# A minibinder against a fungal glutathione transferase

The binder covered a varied surface on a glutathione transferase from Agaricomycetes: the edge of the enzyme's N-terminal strand, a neighbouring group of helices bearing both nonpolar and charged side chains, and several surrounding loops.

Target sequence: MVVKLYGHPLATSGQRIQVILEELSVPYELITLSLKDQQHKTPEYLAHQPFGQLPYMDDDGSSCSRRARDVPKTARFEQAASVELSNFEAPVSQLAWEVRYKPMRGLTTIPEEALAYKTKLEGRIDAYDVMLSKTKFLAGDELTMVDLFHLPHGSFLEEQGFDFVSGESSRWPNVARWWKEISARPSWKKVVGSS

Starting sequence of the 92-residue minibinder: SKEEELEIVVPSPFDPPEDQKATFKKQAKEFMEIVKDLIEDKGGNLSDDSKETLAALERLADRIDNSNDLSEIKNLRTFFIVYLIIFVKDNS

The predicted pose of the binder on its target:
């Protein structure tokens, strides 16, 4: 099976997919579209999507991570994991908008809003630290895709000099332990190295 | 007798939020058509694990379609795509 990812190579939503593909050892190509190509995709291009050529995976001793492949599929897990991601992704995305993407568009960061989003995120990371004091990973003592989905925005936080995951502030020691483990995975190292 | 492909388009982070939401909702519906075609090709014969994955795909697609929160849609879409890859891998 070959997966083609079309879009901006630094998009966090794409990187979340890439790290899972790397964990599952699924081959993929990252195809950068210019803004013009993304806005003017031709009908011929879309008509060549290979849904009639659905993926087939040769099992020639694949190194697919058994843990990532065994991720629980129950509705309860998915609903709980989605709530936890929303509690992290919402304030981080809002903070990224104010401090990263607005300046790139020539817009001015609003310090009061950035502070409000940062403060909200601090409360959410406090809750994460309590959960991670009880289990090794967010959904229990085994790694799941829920943990890995935090990698793109967690890396953004470090790049911006925030100490939510680094352990420098000592406020969130269990988050820091958790982050050190997931961010060191070969899958994520490869995603960061390919972008 | 051909290379099998799954094409995933990741919208630009610079796209307006309403355009991103519309794109993600359209993609989820398009991917569910692929899932339906694959099930038909198998004559409806799915393993118990694939039936659970299908149920998850259906729930996630419905929640994506009915949500107006971009952050929620983004998170749901990530789960949806992973389950889609698993489903296609196991049934192709």
């Amino acid at each position: 099976m070959v997966v083609k990812l079309y879009g901006h190579p630094l998009a966090t939503s794409g990187q979340r997919i890439q790290v899972i593909l790397e964990e599952l050892s699924v081959p993929y190509e990252l195809i950068t579209l210019s803004l013009k190509d993304q806005q003017h995709k031709t009908p011929e291009y879309l008509a060549h999507q290979p849904f009639g050529q659905l993926p087939y995976m040769d099992d020639d001793g694949s190194s697919c991570s058994r843990r990532a492949r065994d991720v629980p599929k129950t509705a309860r897990f998915e609903q709980a994991a989605s709530v936890e991601l929303s509690n992290f992704e919402a304030p981080v995305s809002q903070l990224a908008w104010e401090v990263r993407y607005k300046p790139m568009r020539g817009l001015t960061t609003i310090p009061e809003e950035a502070l409000a989003y940062k403060t909200k995120l601090e409360g959410r990371i406090d809750a994460y630290d309590v959960m991670l004091s009880k289990t090794k990973f967010l959904a229990g003592d085994e790694l799941t895709m829920v943990d890995l989905f935090h990698l793109p925005h967690g890396s953004f936080l470090e790049e911006q000099g925030f100490d939510f995951v680094s352990g420098e502030s000592s406020r969130w020691p269990n988050v820091a332990r958790w982050w050190k483990e997931i961010s060191a995975r070969p899958s994520w190292k490869k995603v960061v190295g390919s972008s | 007798s051909k290379e099998e492909e799954l094409e995933i388009v990741v919208p630009s982070p610079f796209d307006p939020p309403e355009d991103q939401k519309a794109t993600f909702k359209k993609q989820a519906k398009e991917f569910m058509e692929i899932v339906k075609d694959l099930i038909e090709d198998k004559g409806g014969n799915l393993s118990d694990d694939s039936k659970e994955t299908l149920a998850a795909l259906e729930r996630l697609a419905d929640r994506i379609d009915n949500s107006n929160d971009l952050s929620e849609i983004k998170n749901l879409r990530t789960f949806f795509i992973v389950y889609l890859i698993i489903f296609v891998k196991d049934n192709s």

At the start, the binder's strand and the loop before it formed backbone hydrogen bonds with target Val2, Lys4 and Tyr6. The loop after the strand reached target Tyr101, Met104 and Arg105. Binder helix 2 made a salt bridge to target Glu78, and helix 3 lay against the target helices carrying Ile17, Leu85 and Phe149.

All structures and changes in binding described here were predicted by computation, and none was observed in an experiment. Each trial made one or two replacements in the binder and was compared with the running best, initially the starting design.

## Helix 3 and the N-terminal loop

Trial 1 put valine in place of Asn75, in helix 3, and was expected to enhance affinity greatly. The asparagine had hydrogen-bonded to target Arg16 and Ser86 while resting against Leu85 and Glu89. Valine gave up those bonds, kept the packing and added target Ser82 and Phe149. The binder also shifted, bringing its Phe14 against target Trp97 and its Arg63 into a hydrogen bond with target Ser82. An amide must shed water to enter an interface, so a compact nonpolar group probably suited this partly hydrophobic site better. This variant became the running best.

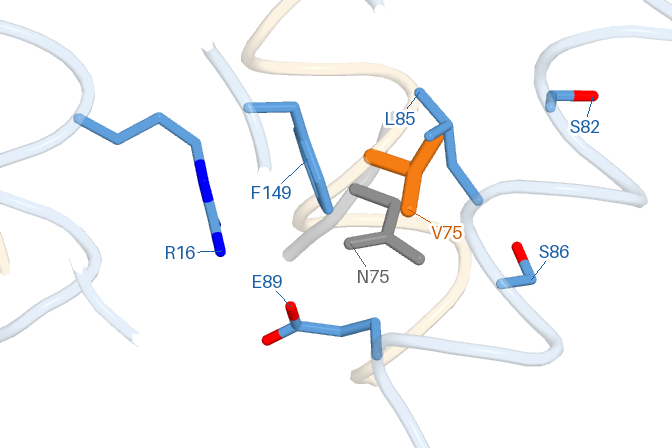
Valine (orange) in place of binder Asn75 (gray), with target Arg16, Ser82, Leu85, Ser86, Glu89 and Phe149 in blue. In every panel, a dashed line is a polar contact in that particular model; only those that persist from model to model count as bonds in the text.

Trial 2 combined threonine in place of Glu3, in the N-terminal loop, with lysine in place of Ser71, in helix 3. The pair was expected to reduce affinity and was not kept. Threonine still touched target Met1 but lost the hydrogen bond to its backbone and the contact with Val2. Ser71 had rested against target Glu89 and Ala90, whereas lysine hydrogen-bonded to target Gln49, and the binder moved. The long lysine may have fitted poorly in the serine's space, although this trial did not separate the two replacements.

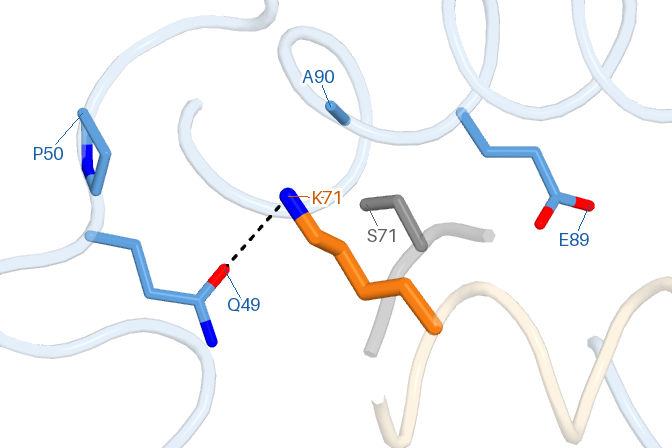
Lysine in place of binder Ser71, with target Gln49, Pro50, Glu89 and Ala90.

In trial 3, serine in place of Leu76 was expected to leave affinity about the same. This helix 3 leucine had only grazed target Ser82, and serine made no lasting contact. The position apparently contributed little to the interface, and leucine was retained.

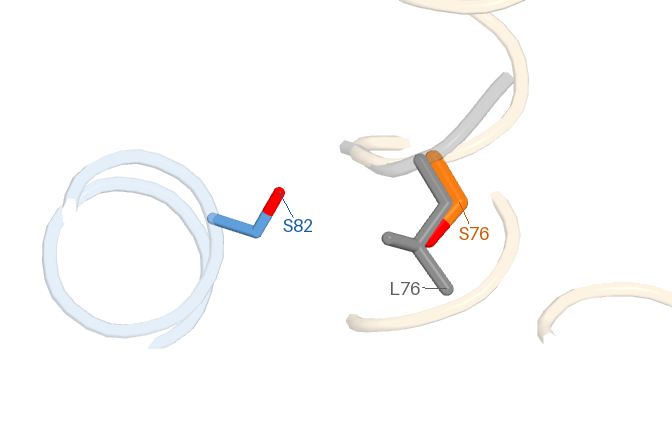
Serine in place of binder Leu76, with target Ser82.

Arginine in place of Glu3, in trial 4, brought no appreciable change in expected affinity. Arginine stayed against target Val2 but lost the glutamate's contacts with target Met1. Tolerance of a charge reversal suggested that neither the acid nor its hydrogen bond mattered much in this loop. The running best stood.

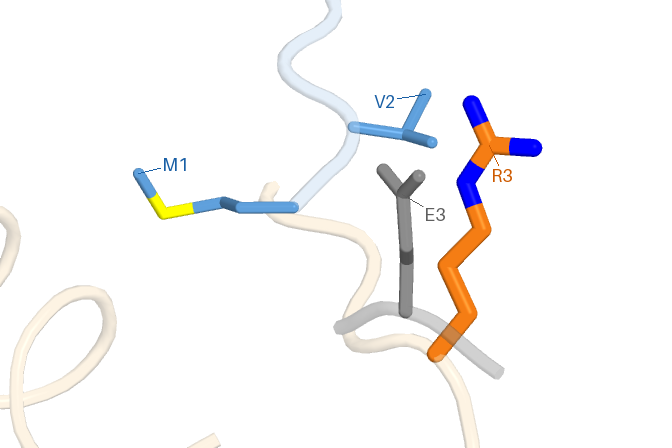
Arginine in place of binder Glu3, with target Met1 and Val2.

Trial 5 introduced valine in place of Glu4, just before the strand, and was expected to enhance affinity. Both residues made the same backbone hydrogen bond with target Val2, so the local contacts did not explain the gain. Valine favors an extended backbone and may have steadied the strand pairing. Elsewhere, binder Thr78 gained a hydrogen bond to target Arg16 and binder Phe79 met target Val71 and Val146, while binder Lys74 lost its salt bridge to target Glu89. Val4 was carried forward with Val75.

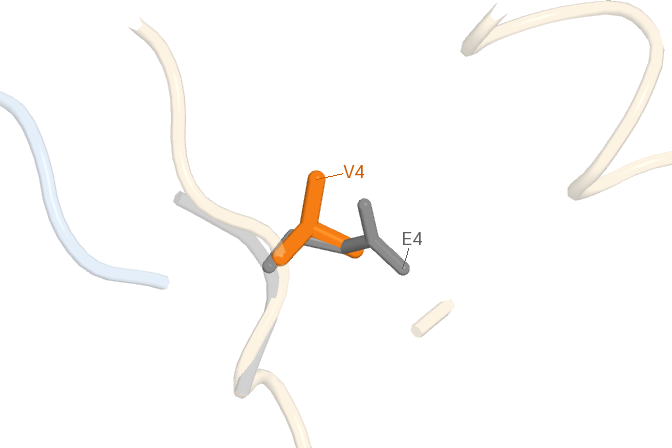
Valine in place of binder Glu4, with no target residue near enough to be drawn.

With asparagine in place of Ser71, trial 6 was expected to have little effect on affinity. Asparagine lay against target Glu89 and Ala90 just as serine had, suggesting room for a slightly larger polar group. Serine remained in the running best.

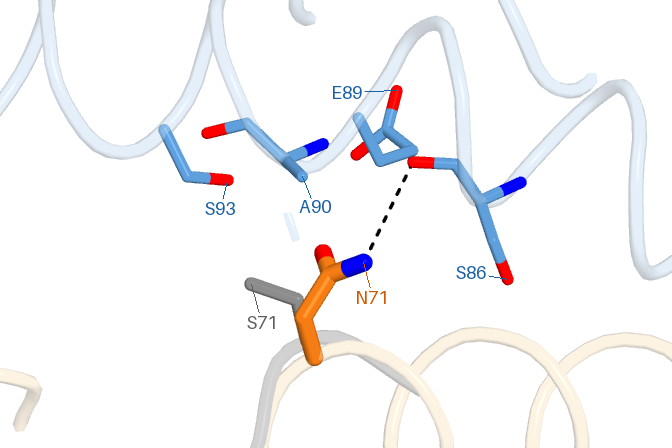
Asparagine in place of binder Ser71, with target Ser86, Glu89, Ala90 and Ser93.

Trial 7 tested leucine in place of Ile85, late in helix 3, and expected affinity held roughly steady. Leucine preserved the contacts with target Leu21 and Leu24 and added Met1, while binder Val82 lost touch with target Met145 and binder Glu52 and Thr53 ceased packing against target Lys73. This hydrophobic patch seemed to accept either isomer, and isoleucine stayed.

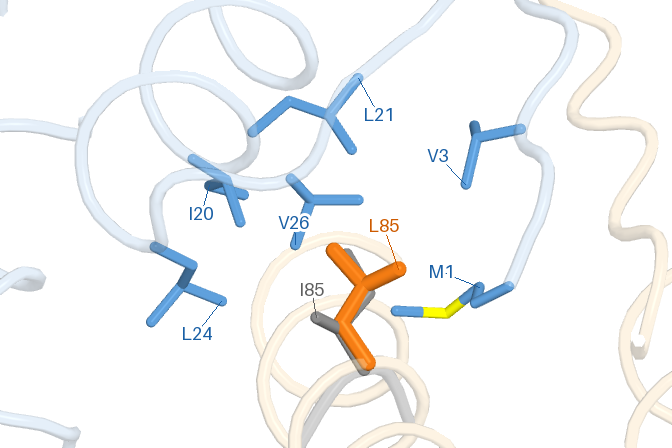
Leucine in place of binder Ile85, with target Met1, Val3, Ile20, Leu21, Leu24 and Val26.

## The strand and helices 2 and 3

Trial 8 paired valine in place of Glu7, in the strand, with leucine in place of Ile85. Together they were expected neither to enhance nor to reduce affinity. Valine leaned on target Tyr6 as glutamate had, and leucine again added target Met1. Since leucine alone had been neutral, the valine probably mattered little too. Neither was adopted.

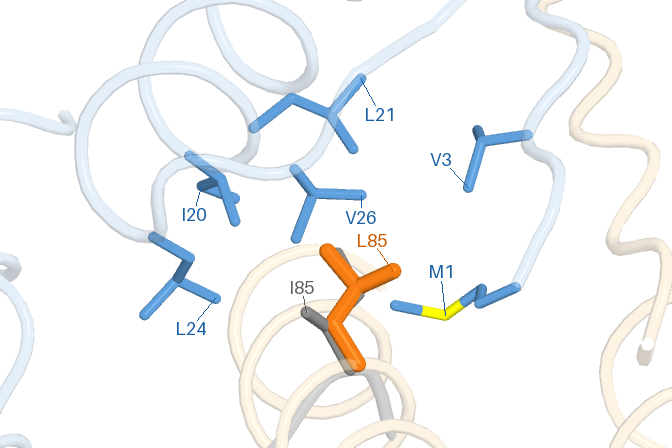
Leucine in place of binder Ile85 in trial 8, with target residues including Met1, Leu21 and Leu24.

Tryptophan in place of Arg63, in helix 2, was expected to reduce affinity in trial 9. The arginine's hydrogen bond to target Ser82 gave way to packing against target Gln79. Binder Asp49, Glu52 and Thr53 also lost interactions with target Lys73, including a salt bridge and a hydrogen bond. A rigid, bulky ring may have disturbed how the helix met this polar surface, which a flexible arginine could follow. Arg63 was retained.

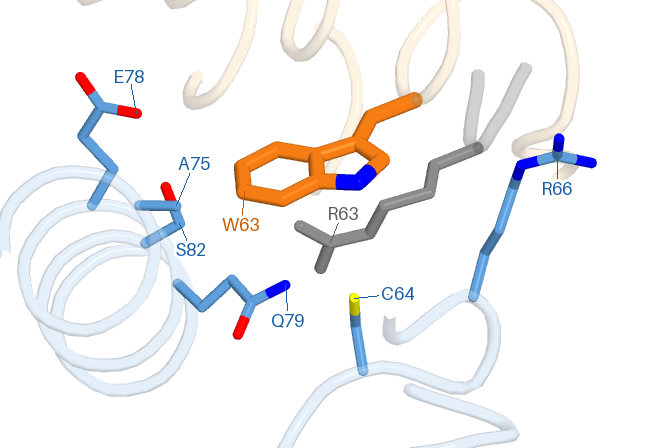
Tryptophan in place of binder Arg63, with target residues including Ala75, Glu78, Gln79 and Ser82.

Trial 10 set proline in place of Ser12, in the loop after the strand, and leucine in place of Lys74, in helix 3. The expected result was reduced affinity, and both were discarded. Proline lost the serine's faint contact with target Leu35. Lysine had brushed target Ser13, Arg16 and Glu89, and leucine brushed only Ser13 and Glu89. Such marginal contacts explained little, although the hydrogen bond from binder Thr78 to target Arg16 also disappeared. Proline may have constrained the loop, or a positive charge near target Glu89 may have been useful.

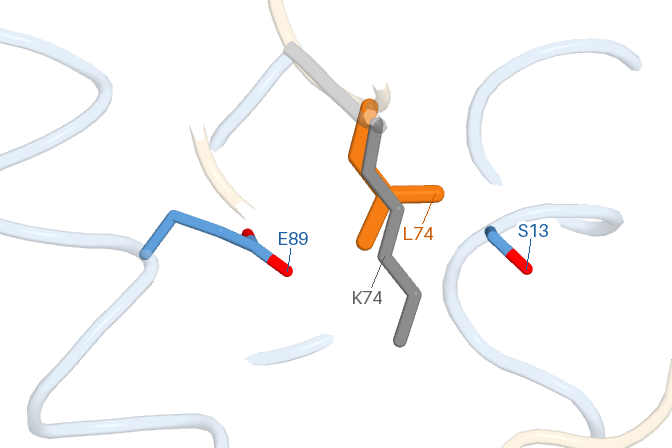
Leucine in place of binder Lys74, with target Ser13 and Glu89.

For isoleucine in place of Val9, in trial 11, the expectation was essentially unchanged affinity. Both of these β-branched residues suit a strand, and both rested on target Tyr6. The extra carbon found no new partner, and valine stayed.

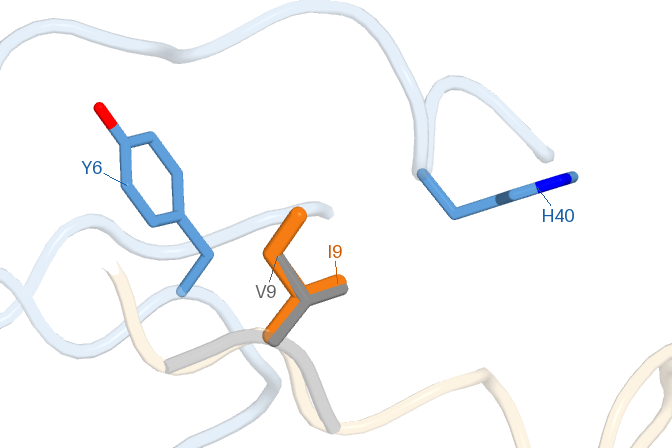
Isoleucine in place of binder Val9, with target Tyr6 and His40.

Trial 12 made two replacements in helix 3, phenylalanine in place of Arg77 and methionine in place of Val82, which together were expected to enhance affinity. Arginine had lacked a stable partner on the target, whereas phenylalanine reached target Ile17. Methionine kept the valine's contacts with target Ile20, Met145 and Phe149 and extended to Val71. Binder Phe79 and Tyr83 lost contact with that target valine, and binder Thr78 lost its hydrogen bond to target Arg16. Fuller coverage of the nonpolar surface plausibly outweighed these losses, but neither replacement could be credited alone. Both entered the running best.

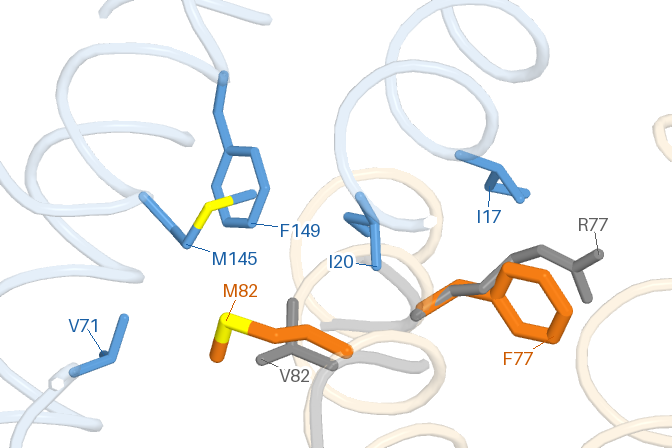
Methionine in place of binder Val82 and phenylalanine in place of binder Arg77, with target Ile17, Ile20, Val71, Met145 and Phe149.

In trial 13, tryptophan in place of Ile8, in the strand, accompanied asparagine in place of Leu60, in helix 2. This combination was expected to reduce affinity. Tryptophan kept the backbone bonds and the packing against target Leu5 and Ile17, and added Val3, but binder Phe77 lost its contact with target Ile17. Asparagine scarcely reached target Glu78, against which leucine had packed. Crowding by the large ring or looser packing of helix 2 could have been responsible, and neither replacement was kept.

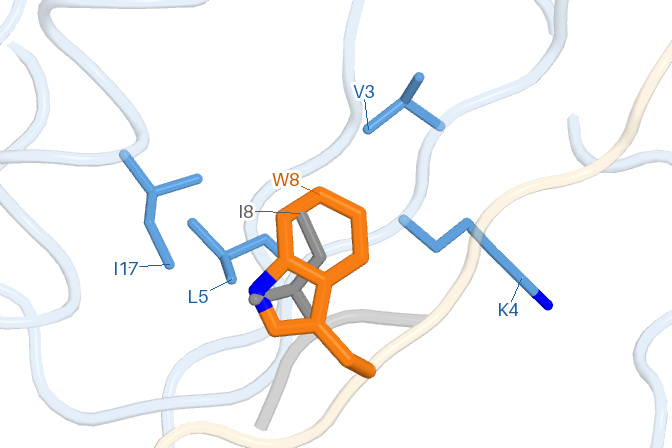
Tryptophan in place of binder Ile8, with target Val3, Lys4, Leu5 and Ile17.

Trial 14, leucine in place of Val75 in helix 3, was expected to reduce affinity. Leucine held on to target Ser82 and Leu85 but lost Ser86 and Glu89. Farther away, binder Pro13 parted from target Tyr101, and binder Phe14 from target Trp97. Hydrophobicity alone therefore seemed insufficient. Asparagine and leucine both extend farther than valine, and both ranked below it, which pointed to a site that preferred a short side chain. Val75 stayed.

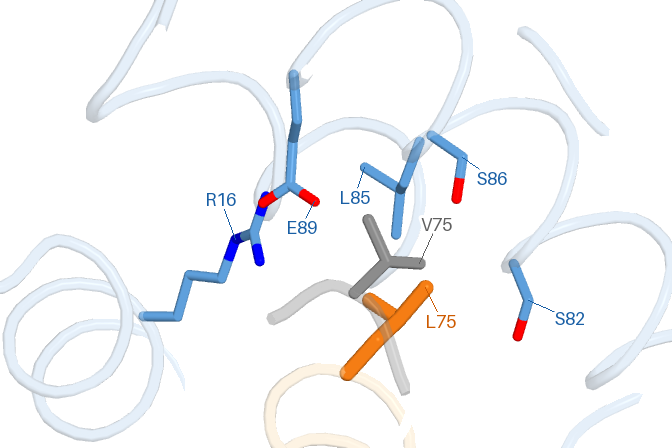
Leucine in place of binder Val75, with target Arg16, Ser82, Leu85, Ser86 and Glu89.

## The strand and the loop beyond it

Trial 15 used glutamine in place of Leu6, in the strand, and threonine in place of Ser12, in the loop. A reduction in affinity was expected, so the running best stood. Glutamine maintained the backbone bonds to target Val2 and Lys4 and the contact with Met1, but lost Val3. Threonine touched target His8, where serine had touched Gln38. A polar amide may have been a poor match for the nonpolar neighbours of position 6. However, both trials that replaced Ser12 fared worse, so the loop could also have been responsible.

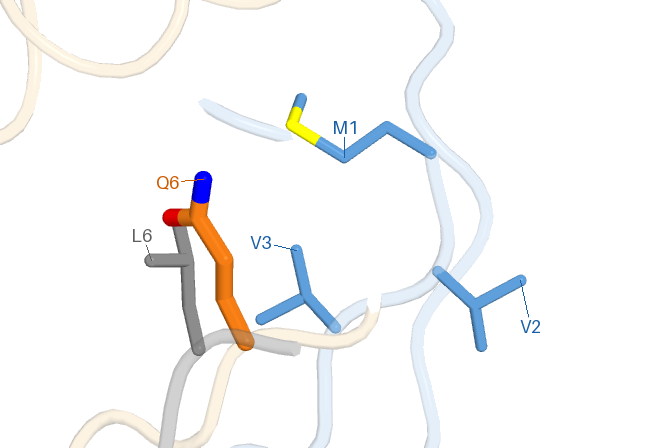
Glutamine in place of binder Leu6, with target Met1, Val2 and Val3.

Phenylalanine in place of Val9, in trial 16, was expected to make little difference to affinity. The ring lay against target Tyr6, as valine and isoleucine had, and binder Glu7 gained a hydrogen bond to the same tyrosine. This strand position appeared to accommodate nonpolar groups of different sizes without rewarding bulk. Valine was kept.

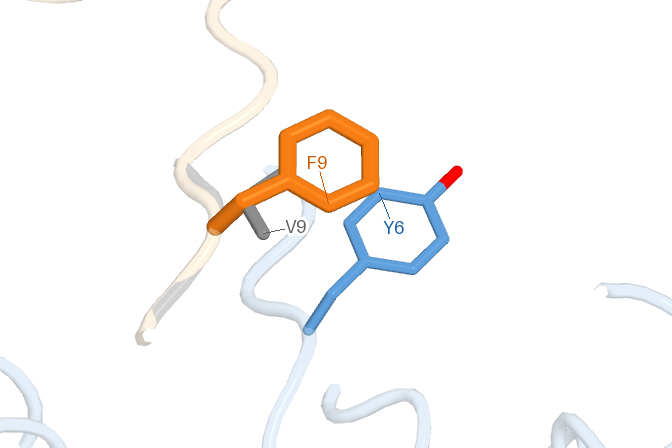
Phenylalanine in place of binder Val9, with target Tyr6.

Trial 17 put tyrosine in place of Phe14, in the loop, and left expected affinity about level. Tyrosine retained target Trp97, Tyr101 and Arg105 as neighbours and hydrogen-bonded to the backbone of Tyr101, but lost Leu35 and Met104. The new bond may have offset the lost packing. The replacement was not carried forward.

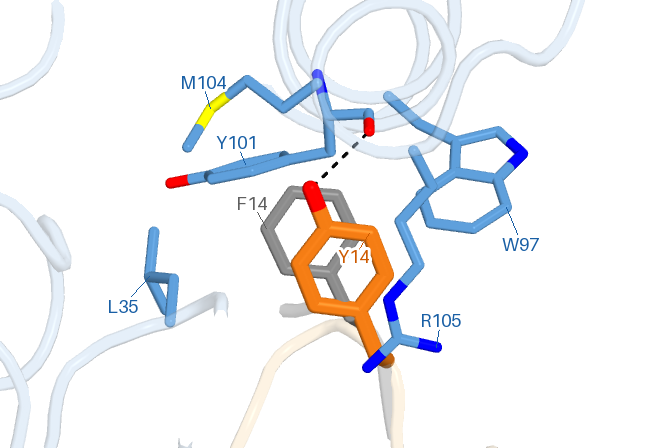
Tyrosine in place of binder Phe14, with target Leu35, Trp97, Tyr101, Met104 and Arg105.

## The interface as a whole

The best design overall came from trial 12. It carried valine in place of both Glu4 and Asn75, phenylalanine in place of Arg77 and methionine in place of Val82. Together these were expected to enhance affinity greatly over the start, and the interface was predicted with confidence.

Final sequence: SKEVELEIVVPSPFDPPEDQKATFKKQAKEFMEIVKDLIEDKGGNLSDDSKETLAALERLADRIDNSNDLSEIKVLFTFFIMYLIIFVKDNS

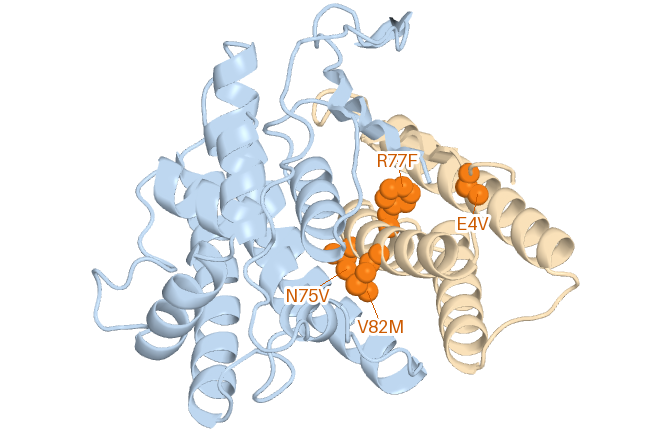
The final complex, with the target in pale blue, the binder in pale orange and the side chains that differ from the start as orange spheres.

The predictions favored a binder that paired its backbone with the target's strand through positions 4, 6, 8 and 10. Valine was preferred to glutamate at position 4, and the aliphatic Leu6 and Ile8 covered adjacent nonpolar residues. On helix 3, they favored a short nonpolar side chain at position 75, the source of the largest predicted gain, and the combination of Phe77 and Met82 against target Ile17, Ile20, Val71, Met145 and Phe149. Binder Phe79, Ile81 and Ile85 completed that hydrophobic face. Around it, binder Arg59 and Arg63 supplied polar contacts to target Glu78 and Ser82, and either phenylalanine or tyrosine at position 14 served against target Trp97 and Tyr101.

The predictions were largely indifferent to arginine at binder position 3, asparagine at 71 and the replacements tried at 7, 9, 76 and 85. They disfavored the pairs Thr3 with Lys71, Pro12 with Leu74, Trp8 with Asn60 and Gln6 with Thr12, without showing which member was responsible. The clearest choices to avoid were asparagine or leucine at position 75 and tryptophan at position 63.